Nanobody substitutions against Tepidimonas charontis CutA

Target, divalent-cation tolerance protein CutA: MRLDPPNPSDPPGASIVVVLTTVAQRQQAQTLARALVEQRLAACAQIDAIESVYHWDGALQQEPEYRLWLKTTAERVPAAVAALRAQHPYTLPQIVVLAAQASTDYARWVGAQVQP

Starting nanobody, numbered sequentially along the chain: DVQLVESGGGSVQAGGSLRLSCAASGRTSSLDMMAWFRQAPGKEREFVVAILLQLNFRSYADSVKGRFTISVDNAKDTVYLQMNSLKPEDTAVYYCAAYDLFSDSGPVPSYWGLGTQVTVSS

Computed backbone of the complex, before any changes:
Amino acid sequence: MRLDPPNPSDPPGASIVVVLTTVAQRQQAQTLARALVEQRLAACAQIDAIESVYHWDGALQQEPEYRLWLKTTAERVPAAVAALRAQHPYTLPQIVVLAAQASTDYARWVGAQVQP
Amino acid sequence: DVQLVESGGGSVQAGGSLRLSCAASGRTSSLDMMAWFRQAPGKEREFVVAILLQLNFRSYADSVKGRFTISVDNAKDTVYLQMNSLKPEDTAVYYCAAYDLFSDSGPVPSYWGLGTQVTVSS
């Protein structure tokens, strides 16, 4: 697979930003998802159940968690990240920002939904 | 701490071009995102364009799509805004902004420049 750099003239409607975060309980994920969508910080917040494996305190851990996929735009990312940091139940929350290619219609819909 | 200095503003006739620069200095390695905003007389400051620096991902406001291009010179810690096909409604003070996205500073830019005037005459 060859990775090409983004073309600066590409239509904005072909790209979105995805913000990922993880919480321990499904209700925590639901609360965050609702808050960010209601505030127009994400167009869509998808939740999946995951299993996380990592080293902690000298031992290998394996724990169930819930991951949020927040679809948004670069303009709204600072507010979305700030809202996650303010409301997140973890002391050290995972917050990962990804650029993503999307269909033109979907990216346009995302942009329209996150207008304040 | 980071300082942002804009330059390249001026007056131009409609249809013309200008190139703005924003030079960053100080602890620039902590910056994750840079943006341009503009404020016309009597209006609120509005978003123009942003770049997520590590991702090289650019996002433009609808009003400037296809006319404005943001670029970065990492060696000089400088962000550029190429403005083509300028219209009178592009007249504004243009501000460079920078974000440390994962700081405690909230939803607003961590740093602002002082702005540079762009005037587009009919």
């Amino acid at each position: 697979m060859r990775l090409d750099p983004p073309n600066p003239s590409d239509p904005p409607g072909a790209s979105i930003v995805v913000v990922l975060t993880t919480v321990a309980q499904r209700q925590q994920a639901q609360t965050l998802a609702r808050a960010l969508v209601e505030q127009r910080l994400a167009a869509c917040a998808q939740i999946d159940a995951i299993e996380s494996v990592y080293h902690w305190d000298g031992a290998l851990q394996q724990e169930p968690e819930y991951r949020l996929w927040l679809k948004t735009t670069a303009e709204r990312v600072p507010a979305a990240v700030a809202a996650l940091r303010a409301q997140h139940p973890y002391t050290l929350p995972q917050i990962v920002v990804l650029a993503a290619q999307a269909s033109t219609d979907y990216a346009r819909w995302v942009g329209a939904q996150v207008q304040p | 701490d980071v300082q942002l200095v804009e330059s390249g503003g001026g007056s131009v006739q409609a249809g013309g071009s200008l190139r703005l620069s924003c030079a960053a200095s100080g602890r620039t390695s902590s910056l994750d995102m840079m943006a341009w905003f503009r404020q016309a007389p009597g209006k609120e400051r509005e978003f123009v364009v942003a770049i997520l620096l590590q991702l090289n991902f650019r996002s433009y406001a609808d009003s400037v799509k296809g006319r404005f291009t943001i670029s970065v010179d990492n060696a000089k810690d400088t962000v550029y805004l190429q403005m083509n096909s300028l219209k009178p409604e592009d007249t504004a003070v243009y501000y460079c902004a920078a974000y440390d996205l994962f700081s405690d500073s909230g939803p607003v830019p961590s740093y602002w420049g002082l702005g540079t005037q762009v005037t587009v005459s009919s």

All structures and binding outcomes here are computed, not measured.

Trial 1. L52K replaces a CDR2 leucine that grazes target V17 and V97. Predicted engagement of the target wanes sharply against the baseline, which is the starting design. No reliable binding arrangement emerges, probably because a charge is poorly accommodated beside these nonpolar strand residues.

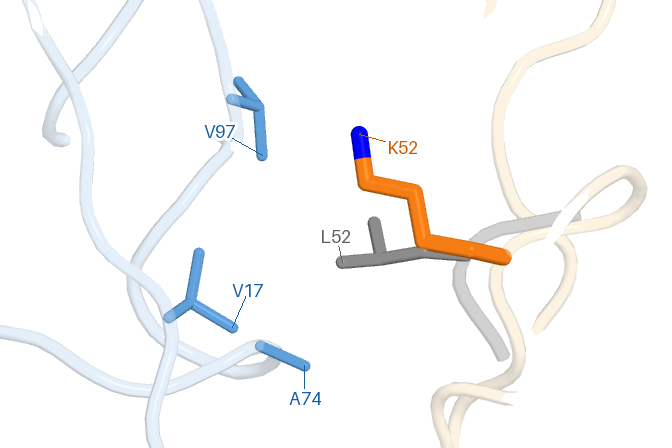
L52K overlaid on the baseline pose near V17, A74 and V97, with the old side chain gray, the new one orange and target residues blue. The close-ups each come from a single predicted structure, whose polar contacts are dashed; the discussion ignores those that don't recur across predictions.

Trial 2. N56T+G106P changes a CDR2 asparagine with no consistent target contact and a CDR3 glycine that brushes target P78 and A82. The pair weakens predicted affinity. Neither new residue holds a contact, although binder F102 gains target V97. Proline may restrict the loop, but its effect is not isolated.

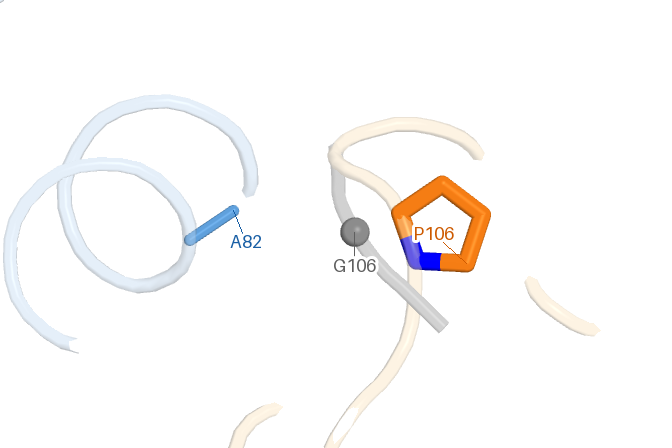
G106P beside target A82.

Trial 3. L101D+F102L alters CDR3, where L101 rests on target V77 and P78, while F102 meets target V81 and I95 and hydrogen-bonds through its backbone to R85. The substitutions make modelled binding weaker. The nanobody docks differently, with D101 only skimming target R85 and L102 disengaged. Lost hydrophobic packing is the likely cost.

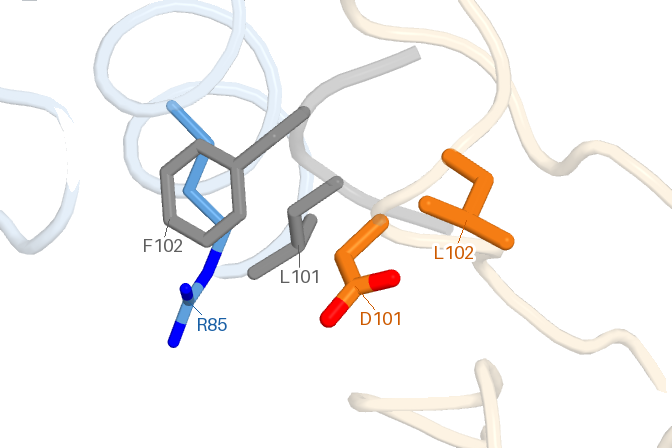
L101D+F102L near target R85, with the old binder overlaid on the new pose.

Trial 4. L52E+F57N replaces the leucine near target V17 and V97 and a CDR2 phenylalanine lying against target S15, V17 and A99. With both in place, the binder is predicted to fall far below the baseline. It finds no dependable pose, plausibly because polar groups now face a largely nonpolar surface.

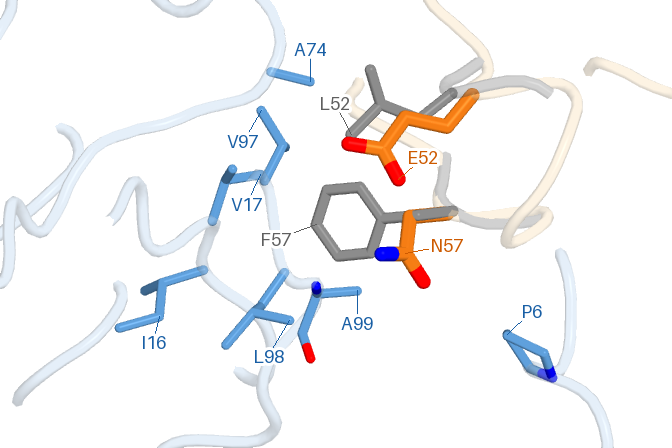
L52E+F57N overlaid on the baseline pose, with target residues including V17, A74, V97 and A99.

Trial 5. L52E alone changes the leucine at the edge of target V17 and V97. Its computed standing is far below the baseline, and its placement is again uncertain. F57N is therefore not needed for a loss this large. Either charge fares badly at binder position 52, suggesting that the site is more enclosed than leucine's light contacts imply.

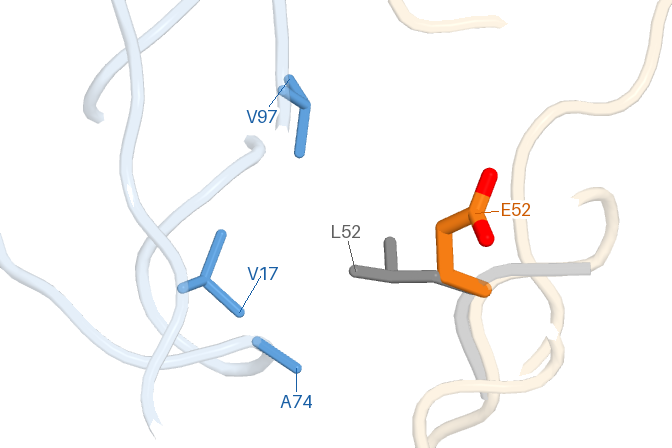
L52E overlaid on the baseline pose near target V17, A74 and V97.

Trial 6. S59W+F102G replaces a CDR2 serine just touching target A74 and the phenylalanine that contacts target V81, I95 and R85. The pair is predicted to be highly detrimental to binding. No trustworthy complex results. Crowding by tryptophan or loss of the phenylalanine ring could each be responsible.

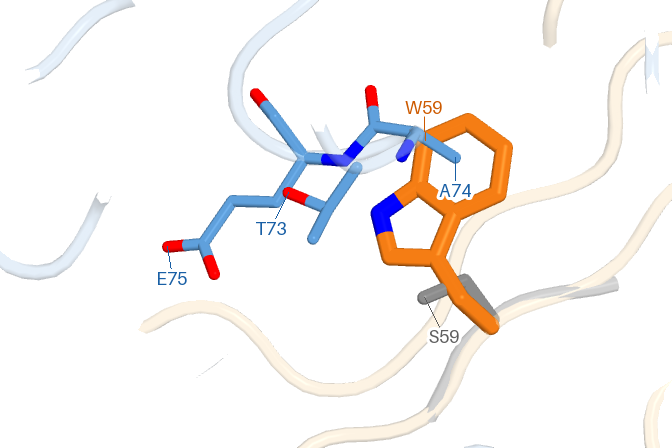
S59W overlaid on the baseline pose near target T73, A74 and E75.

Trial 7. L52P+Y99D changes the leucine bordering target V17 and V97 and a CDR3 tyrosine resting on target P78. Modelled engagement drops steeply, leaving no credible pose. Proline may distort CDR2, while aspartate puts a charge where a ring covered the target's proline.

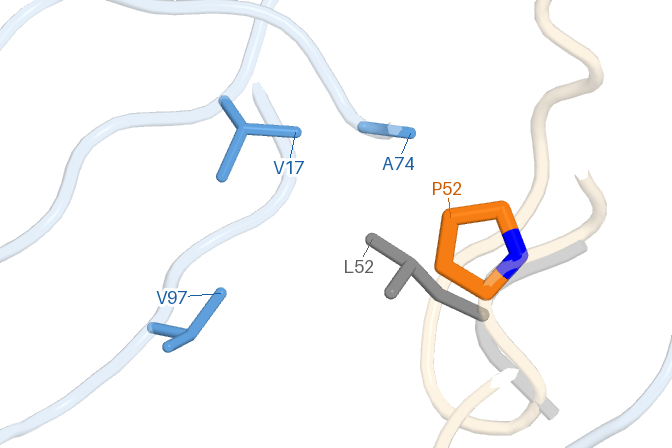
L52P with target V17, A74 and V97.

Trial 8. L52Y+F57G replaces the leucine near target V17 and V97 and the phenylalanine covering target S15, V17 and A99. This greatly weakens predicted affinity, and the binder cannot be placed with confidence. Removing the F57 ring or burying a tyrosine hydroxyl might explain it, so aromatics at position 52 are not tested cleanly.

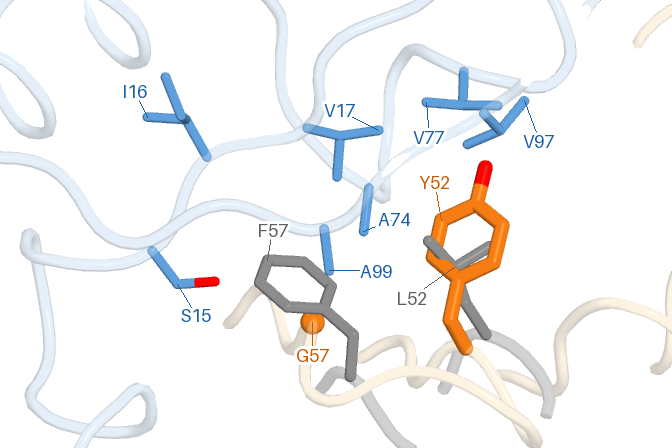
L52Y+F57G with target residues including S15, V17, A74, V97 and A99.

Trial 9. L101R+P107F changes the leucine on target V77 and P78 and a CDR3 proline against target A79 and A82. The substitutions make computed binding weaker. In a different pose, R101 only grazes target R85 and F107 reaches target Q39 and L41. As in trial 3, a charge at binder position 101 may disfavor the original helix contact.

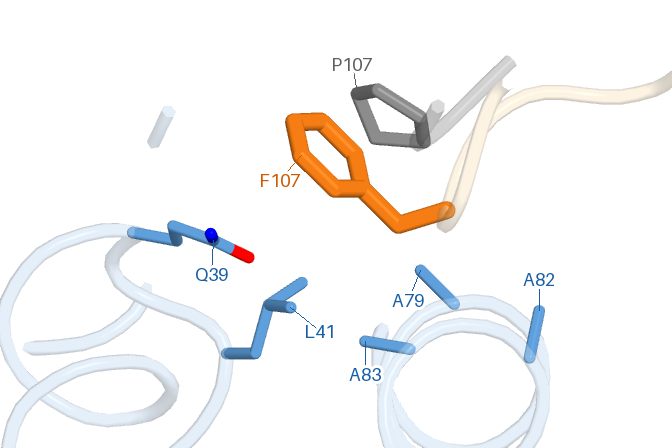
P107F with target Q39, L41, A79, A82 and A83, the old binder overlaid on the new pose.

Trial 10. Y99F removes the hydroxyl from the tyrosine on target P78. With it in place, the binder is predicted to outbind the baseline, and the substitution is carried forward. F99 keeps that contact while the pose shifts. Binder S103 and the G106 backbone gain hydrogen bonds to target R85, and binder F102 trades target V81 for V97. Binder L55 leaves target V97 and L98. The benefit may come from this resettling rather than from the ring's own contact.

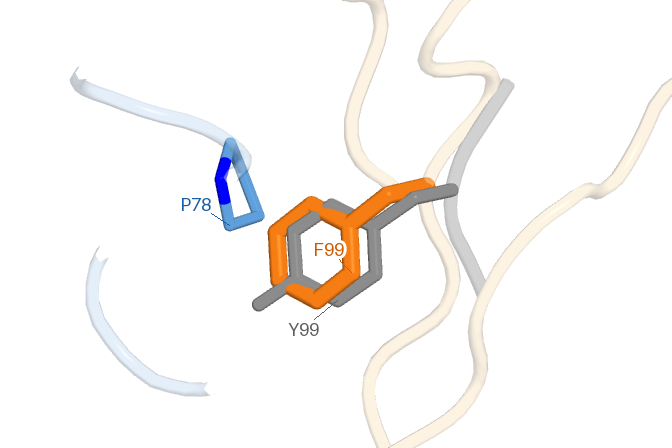
Y99F against target P78.

Trial 11. S105N changes a CDR3 serine in slight contact with target R85. In predicted standing, the variant roughly matches the baseline and is not kept. N105 is just as peripheral, and a shift brings binder Y60 onto target P12. Either small polar residue seems acceptable here.

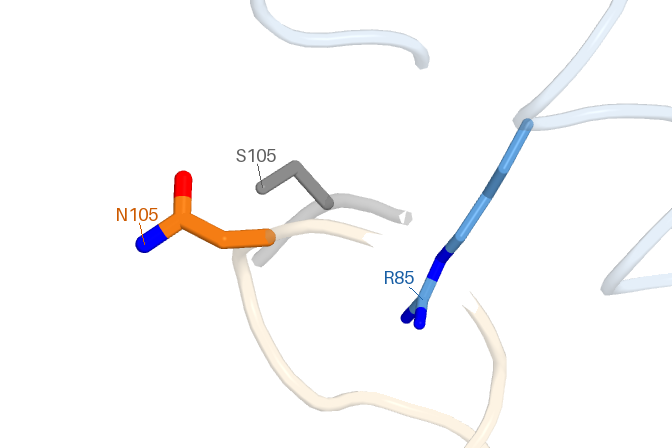
S105N beside target R85.

Trial 12. S59G removes the serine side chain that brushes target A74. It is predicted to be about neutral for binding, so the baseline stands. G59 still grazes that alanine. As the pose shifts, binder L52 gains target V17, and L55 regains target V97 and L98. Binder S103 and G106 lose hydrogen bonds to target R85, and binder V108 leaves target V81. The gains and losses may cancel.

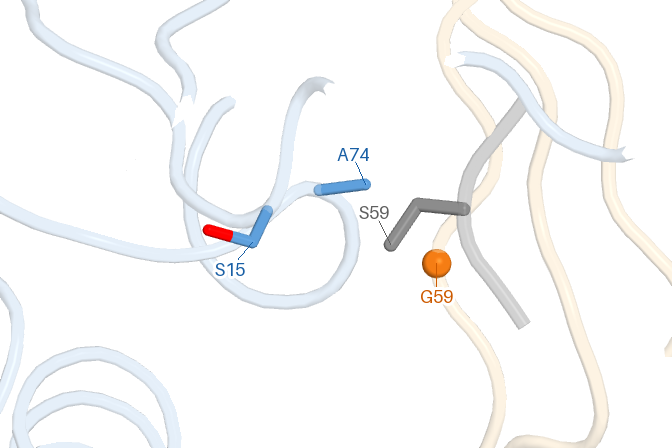
S59G near target S15 and A74.

Trial 13. L101F+P107G replaces the leucine on target V77 and P78 and the proline whose backbone now hydrogen-bonds to target R85. Predicted engagement persists essentially unchanged, and neither substitution is kept. F101 retains leucine's partners and adds target V81 and a backbone hydrogen bond to R85, while binder M33 gains target A74. G107 only skims target R85, and binder S103 and G106 lose hydrogen bonds to it, perhaps offsetting the extra packing.

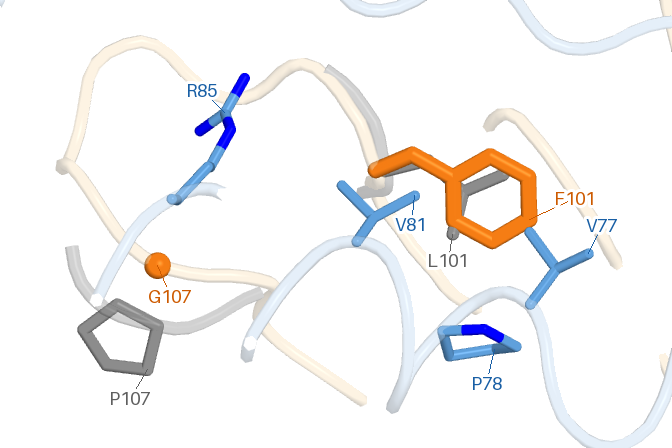
L101F+P107G with target V77, P78, V81 and R85.

Trial 14. P107V+P109K replaces two CDR3 prolines, the first backbone-bonded to target R85 and the second just touching it. The pair improves predicted affinity and joins Y99F in the baseline. V107 merely brushes target R85, and K109 has no lasting contact. In the shifted pose, the binder's L101 backbone bonds to that arginine, S103 loses a hydrogen bond to it, and F102 leaves target V97. These contacts do not clearly explain the gain, though removing prolines may let the loop settle better.

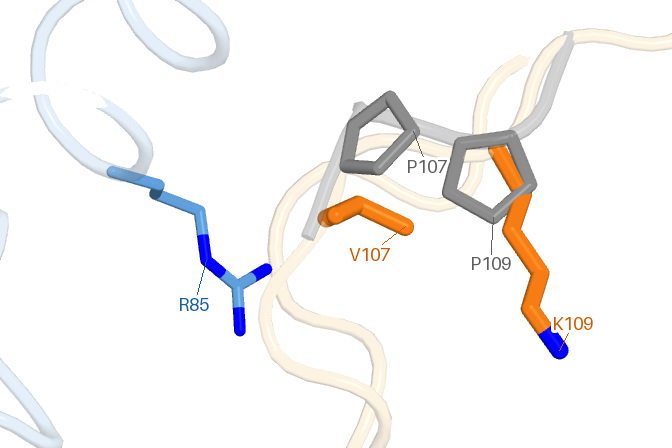
P107V+P109K near target R85.

Trial 15. M33W+V107Q changes a CDR1 methionine on target P78 and the valine grazing target R85. The substitutions make predicted binding weaker. Q107 stays peripheral, while W33 spreads across target A74, V77 and P78. The pose shifts and binder L101 loses target V77, so tryptophan may be displacing a useful neighbor.

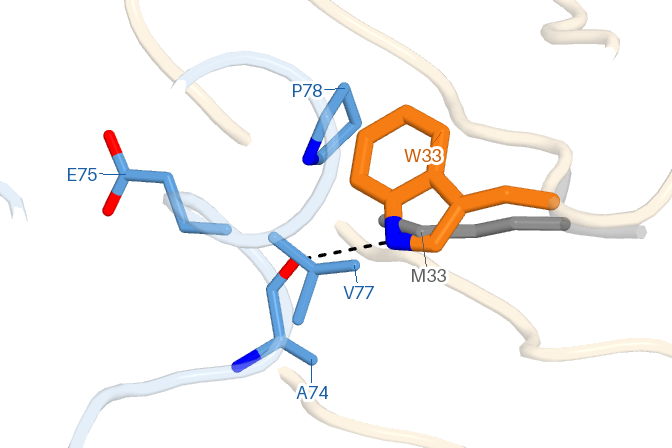
M33W with target A74, E75, V77 and P78.

Trial 16. F57Y+S59I changes the phenylalanine on target S15 and A99 and the serine near target A74. With these in place, the binder is expected to underperform the baseline by a wide margin. Yet Y57 keeps its packing and hydrogen-bonds to target S15, I59 meets target S15 and A74, and binder M33 gains target A74 as the pose shifts. The contacts do not explain the loss, although bulk at position 59 also featured in trial 6.

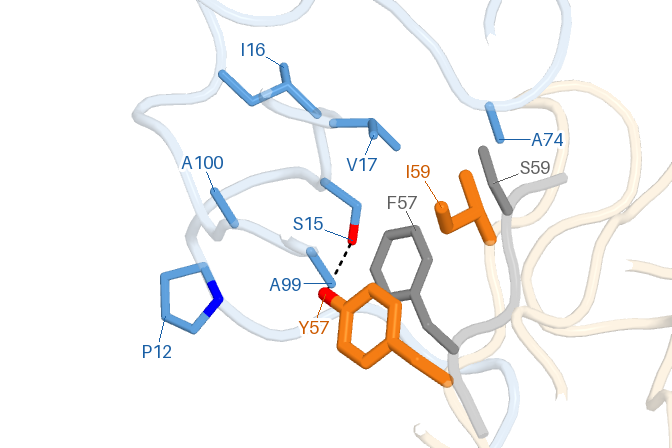
F57Y+S59I with target residues including S15, V17, A74 and A99.

Trial 17. L52F+F99Y replaces the leucine grazing target V17 and V97 and restores tyrosine in place of the phenylalanine on target P78. In computed standing, the variant outperforms the baseline and is kept. Y99 retains its contact, while F52 sits against target V17, A74, V77 and V97, bridging strand and helix. Filling this nonpolar site is the likeliest reason, though L52F is never tested alone.

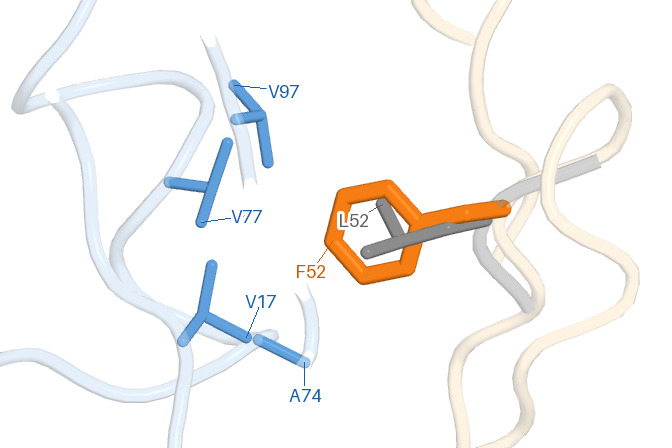
L52F among target V17, A74, V77 and V97.

The best design carries L52F+P107V+P109K, with position 99 back to tyrosine. It is predicted to bind far better than the starting nanobody, with a confidently modelled interface.

Final sequence: DVQLVESGGGSVQAGGSLRLSCAASGRTSSLDMMAWFRQAPGKEREFVVAIFLQLNFRSYADSVKGRFTISVDNAKDTVYLQMNSLKPEDTAVYYCAAYDLFSDSGVVKSYWGLGTQVTVSS

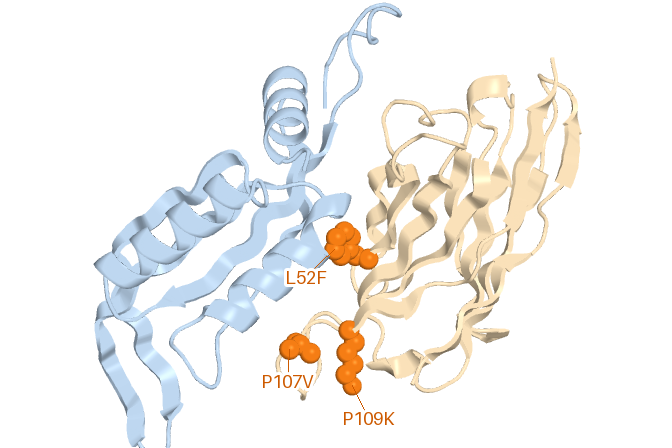
The final complex, with the target pale blue, the binder pale orange and side chains that differ from the start as orange spheres.

The predictions favor nonpolar coverage of the target's helix from A74 to R85 and its adjacent strands. Binder position 52 suits a hydrophobic side chain, with phenylalanine reaching target V17, A74, V77 and V97. Binder F57 covers target S15 and A99, and framework F47 meets target E75. Target P78 is enclosed by binder M33, an aromatic at 99, and leucine or possibly phenylalanine at 101. Binder F102 rests on target I95, and binder V108 on target V81 and A82.

Target R85 is held by the binder's backbone at 101, 103 and 106, so CDR3 shape appears to matter, and the predictions favor V107 with K109 over the original prolines. Small residues are tolerated at binder positions 59 and 105.

The clearest thing to avoid is charge at binder position 52. On evidence from paired substitutions only, the predictions also disfavor charge at 99 or 101, proline at 52 or 106, bulk at 33 or 59, and replacing F57 or F102. Added contacts alone do not reliably improve predicted binding.